Researcher: What surface does this nanobody cover on its target, the Oceanospirillales chaperone protein SicA? Both chains are numbered sequentially, without an antibody scheme.

Target: MGVLRDVLGALGGDHRLLGRLQDGVTIAQCKNIPDEVLEGIYAQGYGHYQSGNMQEAHNLFLYLSFHDHTNPRFLAAFGASCFKLGKADQAAEVLKSALDMNPSDPGPALNLAQTLESLGQHDKARDALLHVCAVSKGKDNYQPLMAMAEGMLERLPVQTAGRGE

Starting nanobody: EVQLVESGGGLVQPGRSLTLSCAASGSIGSFHFMGWYRQAPGKQRELVAAILESFTDYADSVKGRFTISRDNAKNSIYLQMNSLRPEDTALYYCARRFFFNLRSGYWGQGTQVTVSS

Here is the predicted structure of the unmutated complex.
Amino acid sequence: MGVLRDVLGALGGDHRLLGRLQDGVTIAQCKNIPDEVLEGIYAQGYGHYQSGNMQEAHNLFLYLSFHDHTNPRFLAAFGASCFKLGKADQAAEVLKSALDMNPSDPGPALNLAQTLESLGQHDKARDALLHVCAVSKGKDNYQPLMAMAEGMLERLPVQTAGRGE
Amino acid sequence: EVQLVESGGGLVQPGRSLTLSCAASGSIGSFHFMGWYRQAPGKQRELVAAILESFTDYADSVKGRFTISRDNAKNSIYLQMNSLRPEDTALYYCARRFFFNLRSGYWGQGTQVTVSS
């Protein structure tokens, strides 16, 4: 039984649900779930993620992303878990959305680059890695991510600049 | 880019049934809303039915008469329309939207359903 069924089942009979979601109203708001509860679930998901219990982390981050589809941090964690589970096409869509919501966070861009590399999409991976470097520049806490991105850039296939040059 | 192609429309008498089909050019995906919308002459386009995973939602005017279903292996959704009424006459459209980016969406070109004597 899918996480989405559990989430939307509580709103059963709401024929305007899609319109409300499009307007930025979240399921958590409709269910009067406080932000503190969502953050507690996020902490649990992160603990599972760090312990390698990736399916449970994935399920919790999916639950969070459905309850607040406007939170880029939840979506980034969901996308990272998708990537770790080998769901590359799904991870790419989710991580792109997370990046678009919060371009200043290099985490989703790095995970997106890794995902795009696994899909053979080298030009798009390069763009994501350059983004990681740009937003990480001069920020001590992002230097490990920047170093990883630089290493990946060096290992990407060389693009042909102009024809035959 | 996902292309959506609707089929199955036509002219039918009141009380009869039709099945609409919508084929997608790529995977529907696990977190994509698929939906049927309709637009009658002189009226705004309205949601008829939507499906996300196994969750479905219907307009009040079609509940109990229409059923949306999904076949992921064929990248298709269907709308079974029973007990058709003249007021169901409209151009019916298929749509695909990503739950985590609801601003984006793909639309079919539509299939006409006409219910008259």
């Amino acid at each position: 039984m899918g996480v989405l069924r559990d989430v939307l089942g509580a709103l059963g009979g709401d024929h305007r649900l899609l319109g409300r979601l499009q307007d930025g109203v979240t399921i958590a708001q409709c269910k009067n779930i406080p932000d503190e509860v969502l953050e507690g679930i996020y902490a649990q998901g992160y603990g599972h993620y760090q312990s390698g219990n990736m399916q449970e982390a994935h399920n919790l981050f999916l639950y969070l992303s459905f309850h607040d589809h406007t939170n880029p941090r939840f979506l980034a964690a969901f996308g990272a878990s998708c990537f770790k589970l080998g769901k590359a096409d799904q991870a790419a869509e989710v991580l792109k959305s997370a990046l678009d919501m919060n371009p200043s966070d290099p985490g989703p861009a790095l995970n997106l680059a890794q995902t795009l590399e696994s899909l053979g999409q080298h030009d798009k991976a390069r763009d994501a890695l350059l983004h990681v470097c740009a937003v990480s520049k001069g920020k001590d806490n992002y230097q490990p991510l920047m170093a990883m991105a630089e290493g990946m850039l060096e290992r990407l296939p060389v693009q042909t600049a102009g024809r035959g040059e | 880019e996902v292309q959506l192609v609707e089929s199955g429309g036509g002219l039918v008498q009141p009380g009869r049934s039709l099945t609409l089909s919508c084929a997608a050019s790529g995977s529907i995906g696990s977190f994509h809303f698929m939906g049927w919308y309709r637009q009658a002459p002189g009226k705004q386009r309205e949601l008829v039915a939507a499906i996300l995973e196994s969750f479905t939602d219907y307009a009040d005017s079609v509940k109990g008469r229409f059923t949306i279903s999904r076949d992921n292996a064929k990248n298709s959704i269907y709308l079974q329309m029973n007990s058709l009424r003249p007021e169901d006459t409209a151009l019916y459209y298929c749509a695909r939207r990503f739950f985590f980016n609801l601003r984006s969406g793909y639309w079919g070109q539509g299939t006409q359903v006409t219910v008259s004597s």

Modeller: It covers a largely helical surface, with a leucine-rich stretch near the N-terminus, a patch containing phenylalanines and an acidic edge. The complexes are computed models, so every binding outcome drawn from them is a prediction.

Researcher: The first trial is Leu52→Val in the binder's CDR2. How does it fare?

Modeller: Predicted affinity is lower, so the starting design remains the current lead. Leu52 rests against target Leu4. The shorter valine may not reach as well, but the variant cannot be placed reliably.

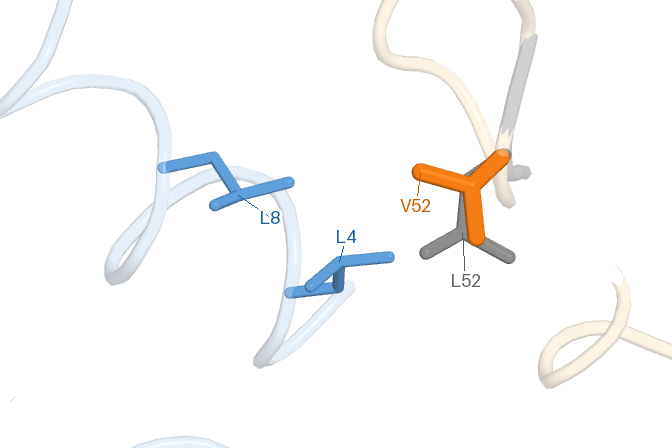
Leu52→Val laid onto the earlier pose, with the old side chain gray, the new one orange, and target Leu4 and Leu8 blue. In every panel, a dashed line is a polar contact in that particular model; a bond that most other predictions lack is treated as absent in the text.

Researcher: What about Phe100→Ile in CDR3?

Modeller: It badly underperforms the current lead in silico. Phe100 nestles against target Ser65, Phe66, Leu75 and Phe78, all in helices. Isoleucine yields no dependable binding geometry, suggesting that hydrophobicity alone is insufficient here.

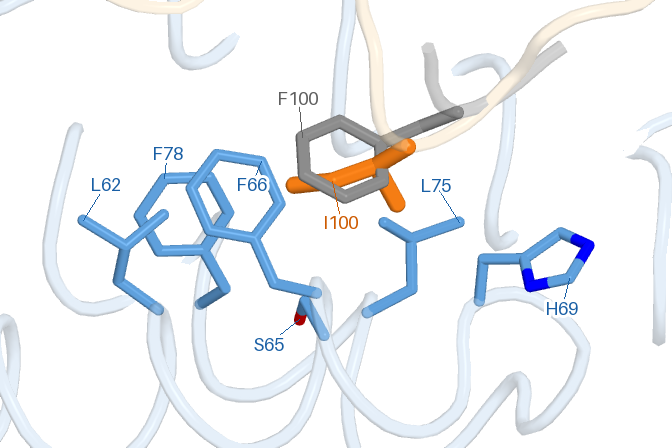
Phe100→Ile among target Ser65, Phe66, Leu75 and Phe78.

Researcher: And Phe100→Arg?

Modeller: The predicted effect is strongly negative. Arginine's placement is uncertain, but burying a charge in that mostly nonpolar patch would probably be costly.

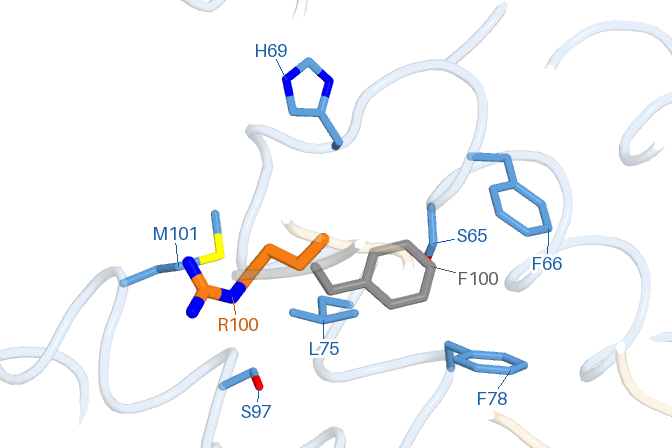
Phe100→Arg with target Phe66, His69, Leu75 and Phe78.

Researcher: How does Phe98→Lys do, in the same loop?

Modeller: Predicted affinity is far lower. Phe98 lies against target Glu93 and Val94. Lysine could in principle pair with the glutamate, but no convincing arrangement emerges, so the ring's broad surface may matter more.

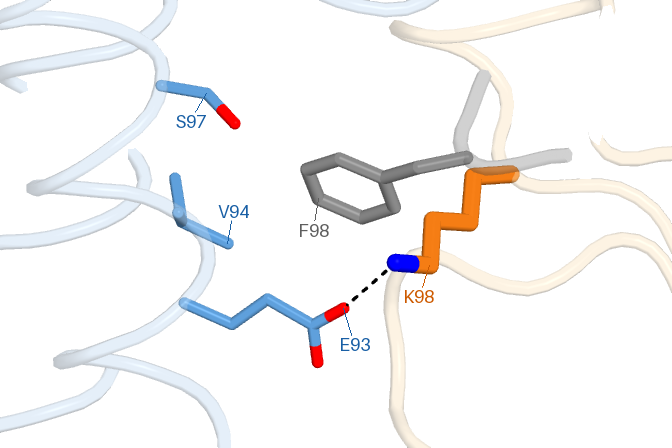
Phe98→Lys beside target Glu93, Val94 and Ser97.

Researcher: What does adding a hydroxyl with Phe100→Tyr do?

Modeller: The variant underperforms in silico. Tyrosine keeps target Leu75 but trades Ser65, Phe66 and Phe78 for Val94 and Glu93, hydrogen bonding to the latter. The binder shifts, and its Leu52 and Phe55 lose target Leu4 and Leu8, respectively. Accommodating the hydroxyl seems to cost more than the new contacts return.

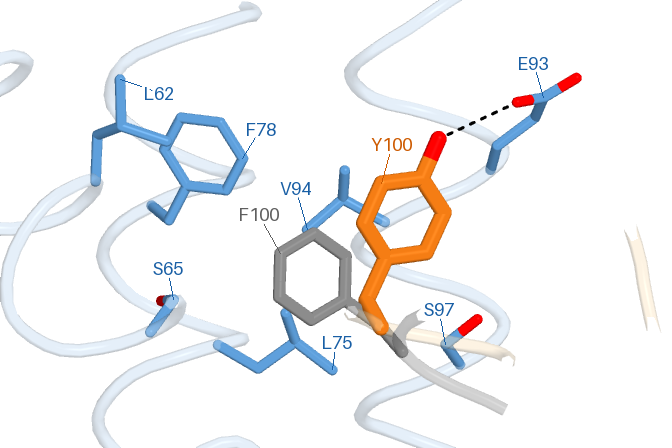
Phe100→Tyr with target Leu75, Phe78, Glu93 and Val94.

Researcher: And Phe100→Leu?

Modeller: Predicted affinity is much lower. No trustworthy pose shows leucine taking over the ring's contacts. As with isoleucine, a branched aliphatic group appears to be a poor substitute for a flat ring beside target Phe66 and Phe78.

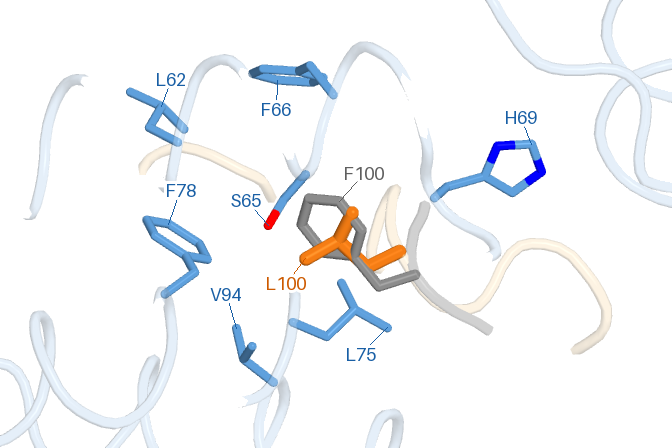
Phe100→Leu among target Leu62, Phe66, Leu75 and Phe78.

Researcher: What happens with Tyr58→Glu in CDR2?

Modeller: The predicted effect is neutral, and the current lead stays. Tyrosine only grazes target His15, and glutamate finds no lasting partner. Contacts appear elsewhere, including a salt bridge from binder Arg96 to target Glu93, without a net benefit.

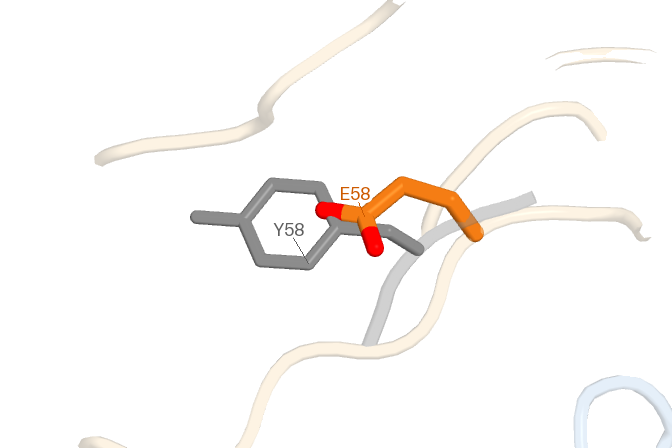
Tyr58→Glu, with no target residue close enough to be drawn.

Researcher: How about Gly29→Phe in CDR1?

Modeller: It outperforms the starting design in silico and becomes the current lead. Glycine makes no consistent contact, whereas the ring lies against target Asp89 and Gln90. Binder Arg96 gains the salt bridge to target Glu93, binder Phe31 trades target Leu62 for Val94, and binder Phe98 trades Val94 for Ser97. The benefit could come from added packing or a less flexible loop.

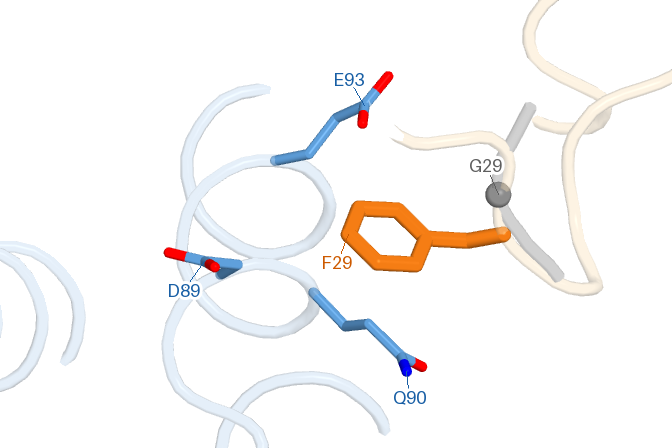
Gly29→Phe beside target Asp89, Gln90 and Glu93.

Researcher: With Phe29 carried forward, what does Phe100→His do?

Modeller: Its predicted effect is negative. Histidine keeps target Ser65, Phe66, His69 and Leu75 and hydrogen bonds to the Ser65 backbone, but loses Phe78. The smaller, more polar ring probably fills the site less well.

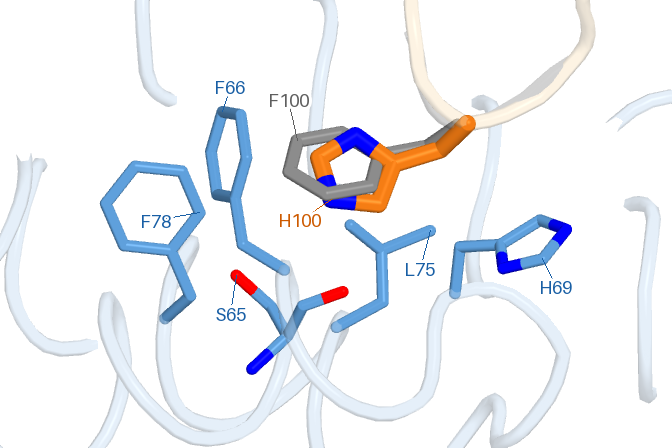
Phe100→His among target Ser65, Phe66, His69, Leu75 and Phe78.

Researcher: What comes of Leu52→Asp in CDR2?

Modeller: Predicted affinity is about the same, so leucine stays. In the current lead it contacts target Leu8. Aspartate, in a shifted pose, meets target Gly2 and Leu4 and hydrogen bonds to the backbone of Val3, Leu4 and Arg5. Those bonds may offset the lost leucine packing, something valine's side chain cannot offer.

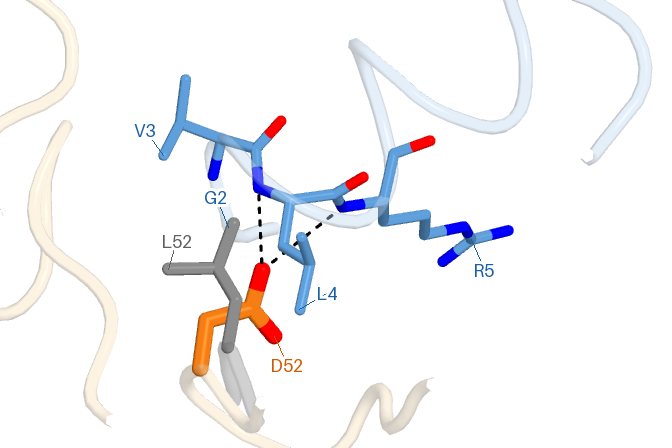
Leu52→Asp, with the old binder laid onto the new pose, near target Gly2, Val3, Leu4 and Arg5.

Researcher: And Phe29→Asn, back in CDR1?

Modeller: It roughly matches the current lead in silico and is not adopted. Packing against target Asp89 and Gln90 disappears and the binder shifts, its Phe31 returning to target Leu62 and its Phe98 to target Val94. The ring therefore seems dispensable, and replacing the flexible glycine may be what counts.

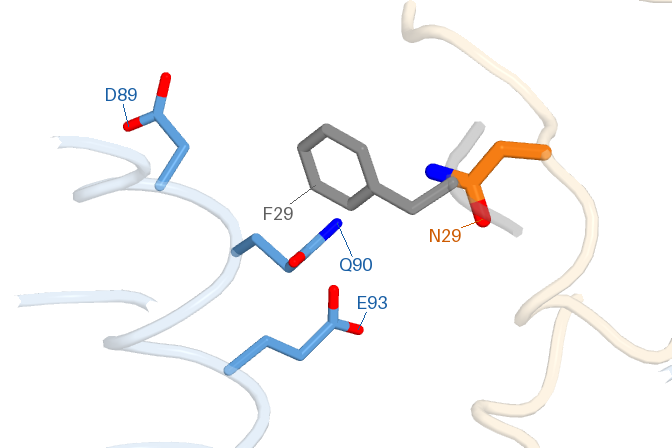
Phe29→Asn with target Asp89, Gln90 and Glu93.

Researcher: What does the Arg103→Pro trial show in CDR3?

Modeller: The predicted effect is large and negative. Arginine hydrogen bonds to the backbone of target Gln22, while proline merely rests against that residue. Binder Glu53 and Phe55 also lose target Leu4 and Leu8, respectively. Proline cannot donate a hydrogen bond and may distort the loop too.

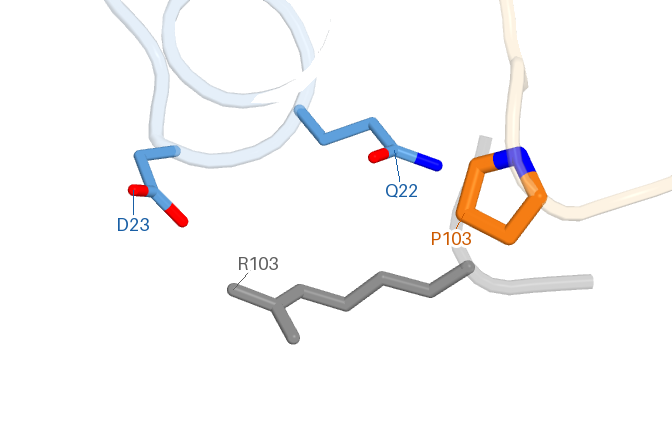
Arg103→Pro beside target Gln22 and Asp23.

Researcher: How does Phe55→Leu compare, in CDR2?

Modeller: Predicted affinity is essentially unchanged, so phenylalanine remains. The ring contacts target Leu8 and Gly12, while leucine contacts Leu4, Arg5 and Leu8. This stretch apparently accepts either hydrophobic shape.

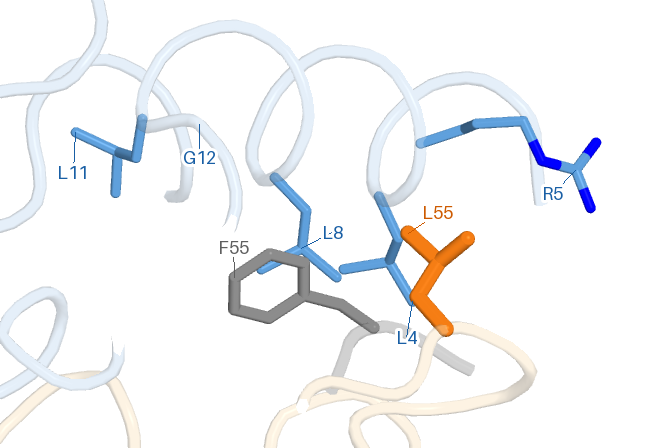
Phe55→Leu with target Leu4, Arg5, Leu8 and Gly12.

Researcher: And Tyr58→Arg?

Modeller: It performs about level with the current lead in silico and is not kept. Both side chains only brush target His15. With either charge tolerated, this position seems peripheral.

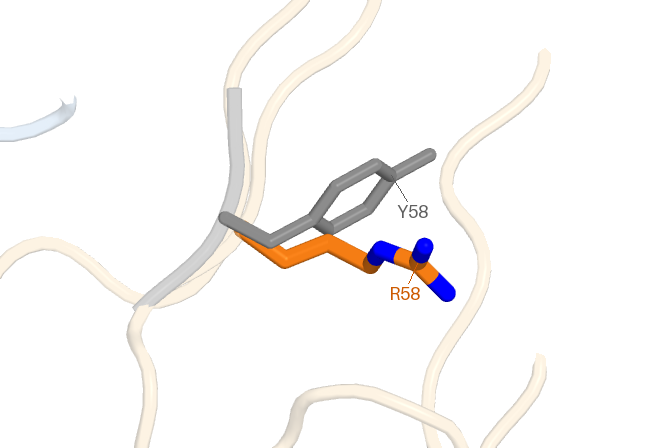
Tyr58→Arg, with no target residue near enough to be shown.

Researcher: What about Phe99→Trp in CDR3?

Modeller: Predicted affinity is lower. Phe99 sits against target Leu21, Phe66 and His69. Tryptophan keeps the first two, adds Val7 and hydrogen bonds to the Phe66 backbone, but loses His69. The larger ring may fit less comfortably despite its new contacts.

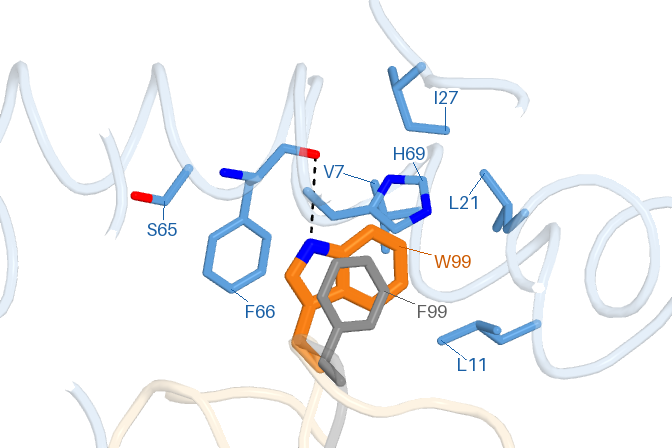
Phe99→Trp among target Val7, Leu21, Phe66 and His69.

Researcher: How does Phe100→Ile fare now that the binder carries Phe29?

Modeller: It again underperforms by a wide margin in silico. No reliable arrangement replaces the ring's contacts around target Phe66, His69 and Phe78, so the preference for an aromatic side chain appears to hold in both backgrounds.

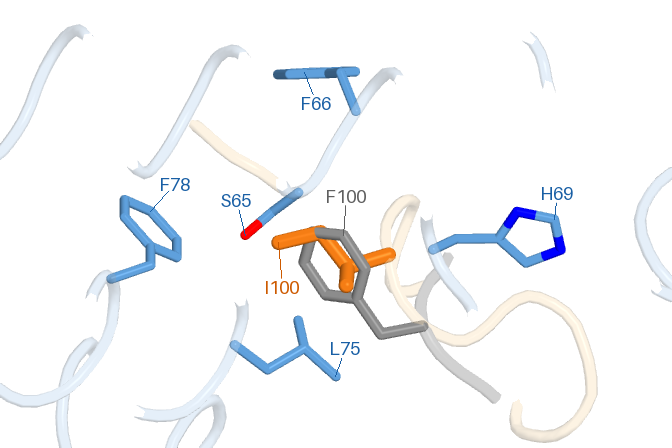
Phe100→Ile with target Ser65, Phe66, His69, Leu75 and Phe78.

Researcher: What happens with Asp57→Glu in CDR2?

Modeller: Predicted affinity is higher, making this the current lead. Aspartate only skims target Asp14 and His15. Glutamate lies against target Arg16 and hydrogen bonds to the backbone of Leu17 and Leu18. Its extra methylene probably lets the carboxylate reach exposed amides at the start of a helix. Binder Phe55 also gains target Leu17, and the binder's framework Leu47 gains target Leu18.

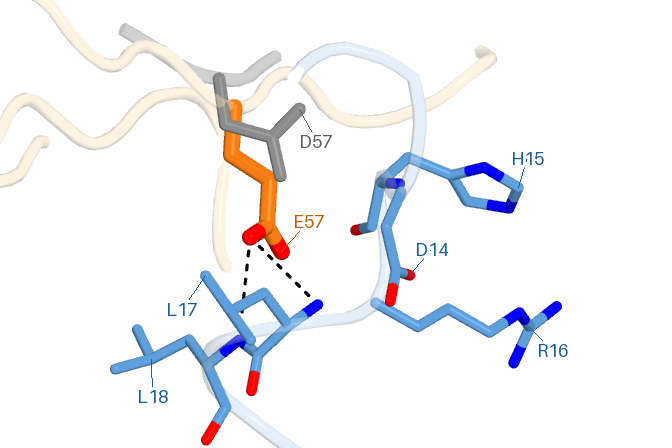
Asp57→Glu beside target Asp14, His15, Arg16, Leu17 and Leu18.

Researcher: Which design is best overall?

Modeller: The one combining Gly29→Phe and Asp57→Glu. Its predicted affinity is far higher than the starting design's, with moderate confidence in the modelled interface.

Final nanobody: EVQLVESGGGLVQPGRSLTLSCAASGSIFSFHFMGWYRQAPGKQRELVAAILESFTEYADSVKGRFTISRDNAKNSIYLQMNSLRPEDTALYYCARRFFFNLRSGYWGQGTQVTVSS

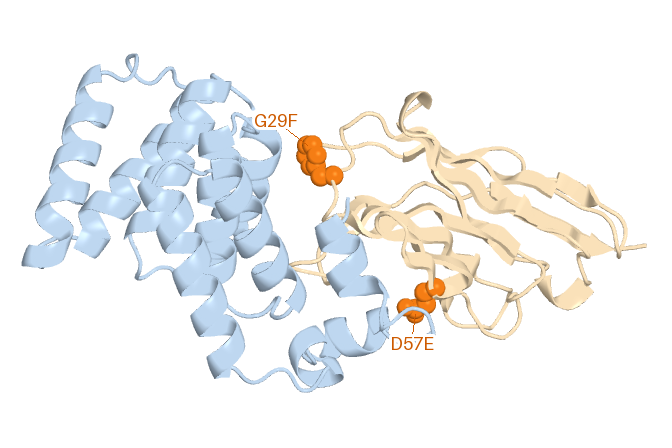
The whole final complex, with the target pale blue, the binder pale orange and the changed side chains, Phe29 and Glu57, as orange spheres.

Researcher: What does this target want from a binder?

Modeller: The predictions favor an aromatic core in CDR3: Phe98 against the helix bearing target Glu93, Phe99 against target Leu21, Phe66 and His69, and Phe100 against target Phe66, Leu75 and Phe78. They also favor keeping binder Arg103, which can hydrogen bond to the target backbone.

Around that core, they favor glutamate at binder position 57 to reach the backbone of target Leu17 and Leu18, and phenylalanine over glycine at 29, with asparagine about as good. Binder position 55 accepts phenylalanine or leucine, 52 accepts leucine or aspartate, and 58 tolerates either charge. Binder Phe31, Phe33 and Leu102 add packing, and His32 and Arg96 make polar contacts with target Glu93, though no trial tests them.

The changes to avoid, by these predictions, are valine at 52, lysine at 98, tryptophan at 99, proline at 103 and every replacement tried at 100, where other rings cost less than aliphatic or charged side chains but still fall short of phenylalanine.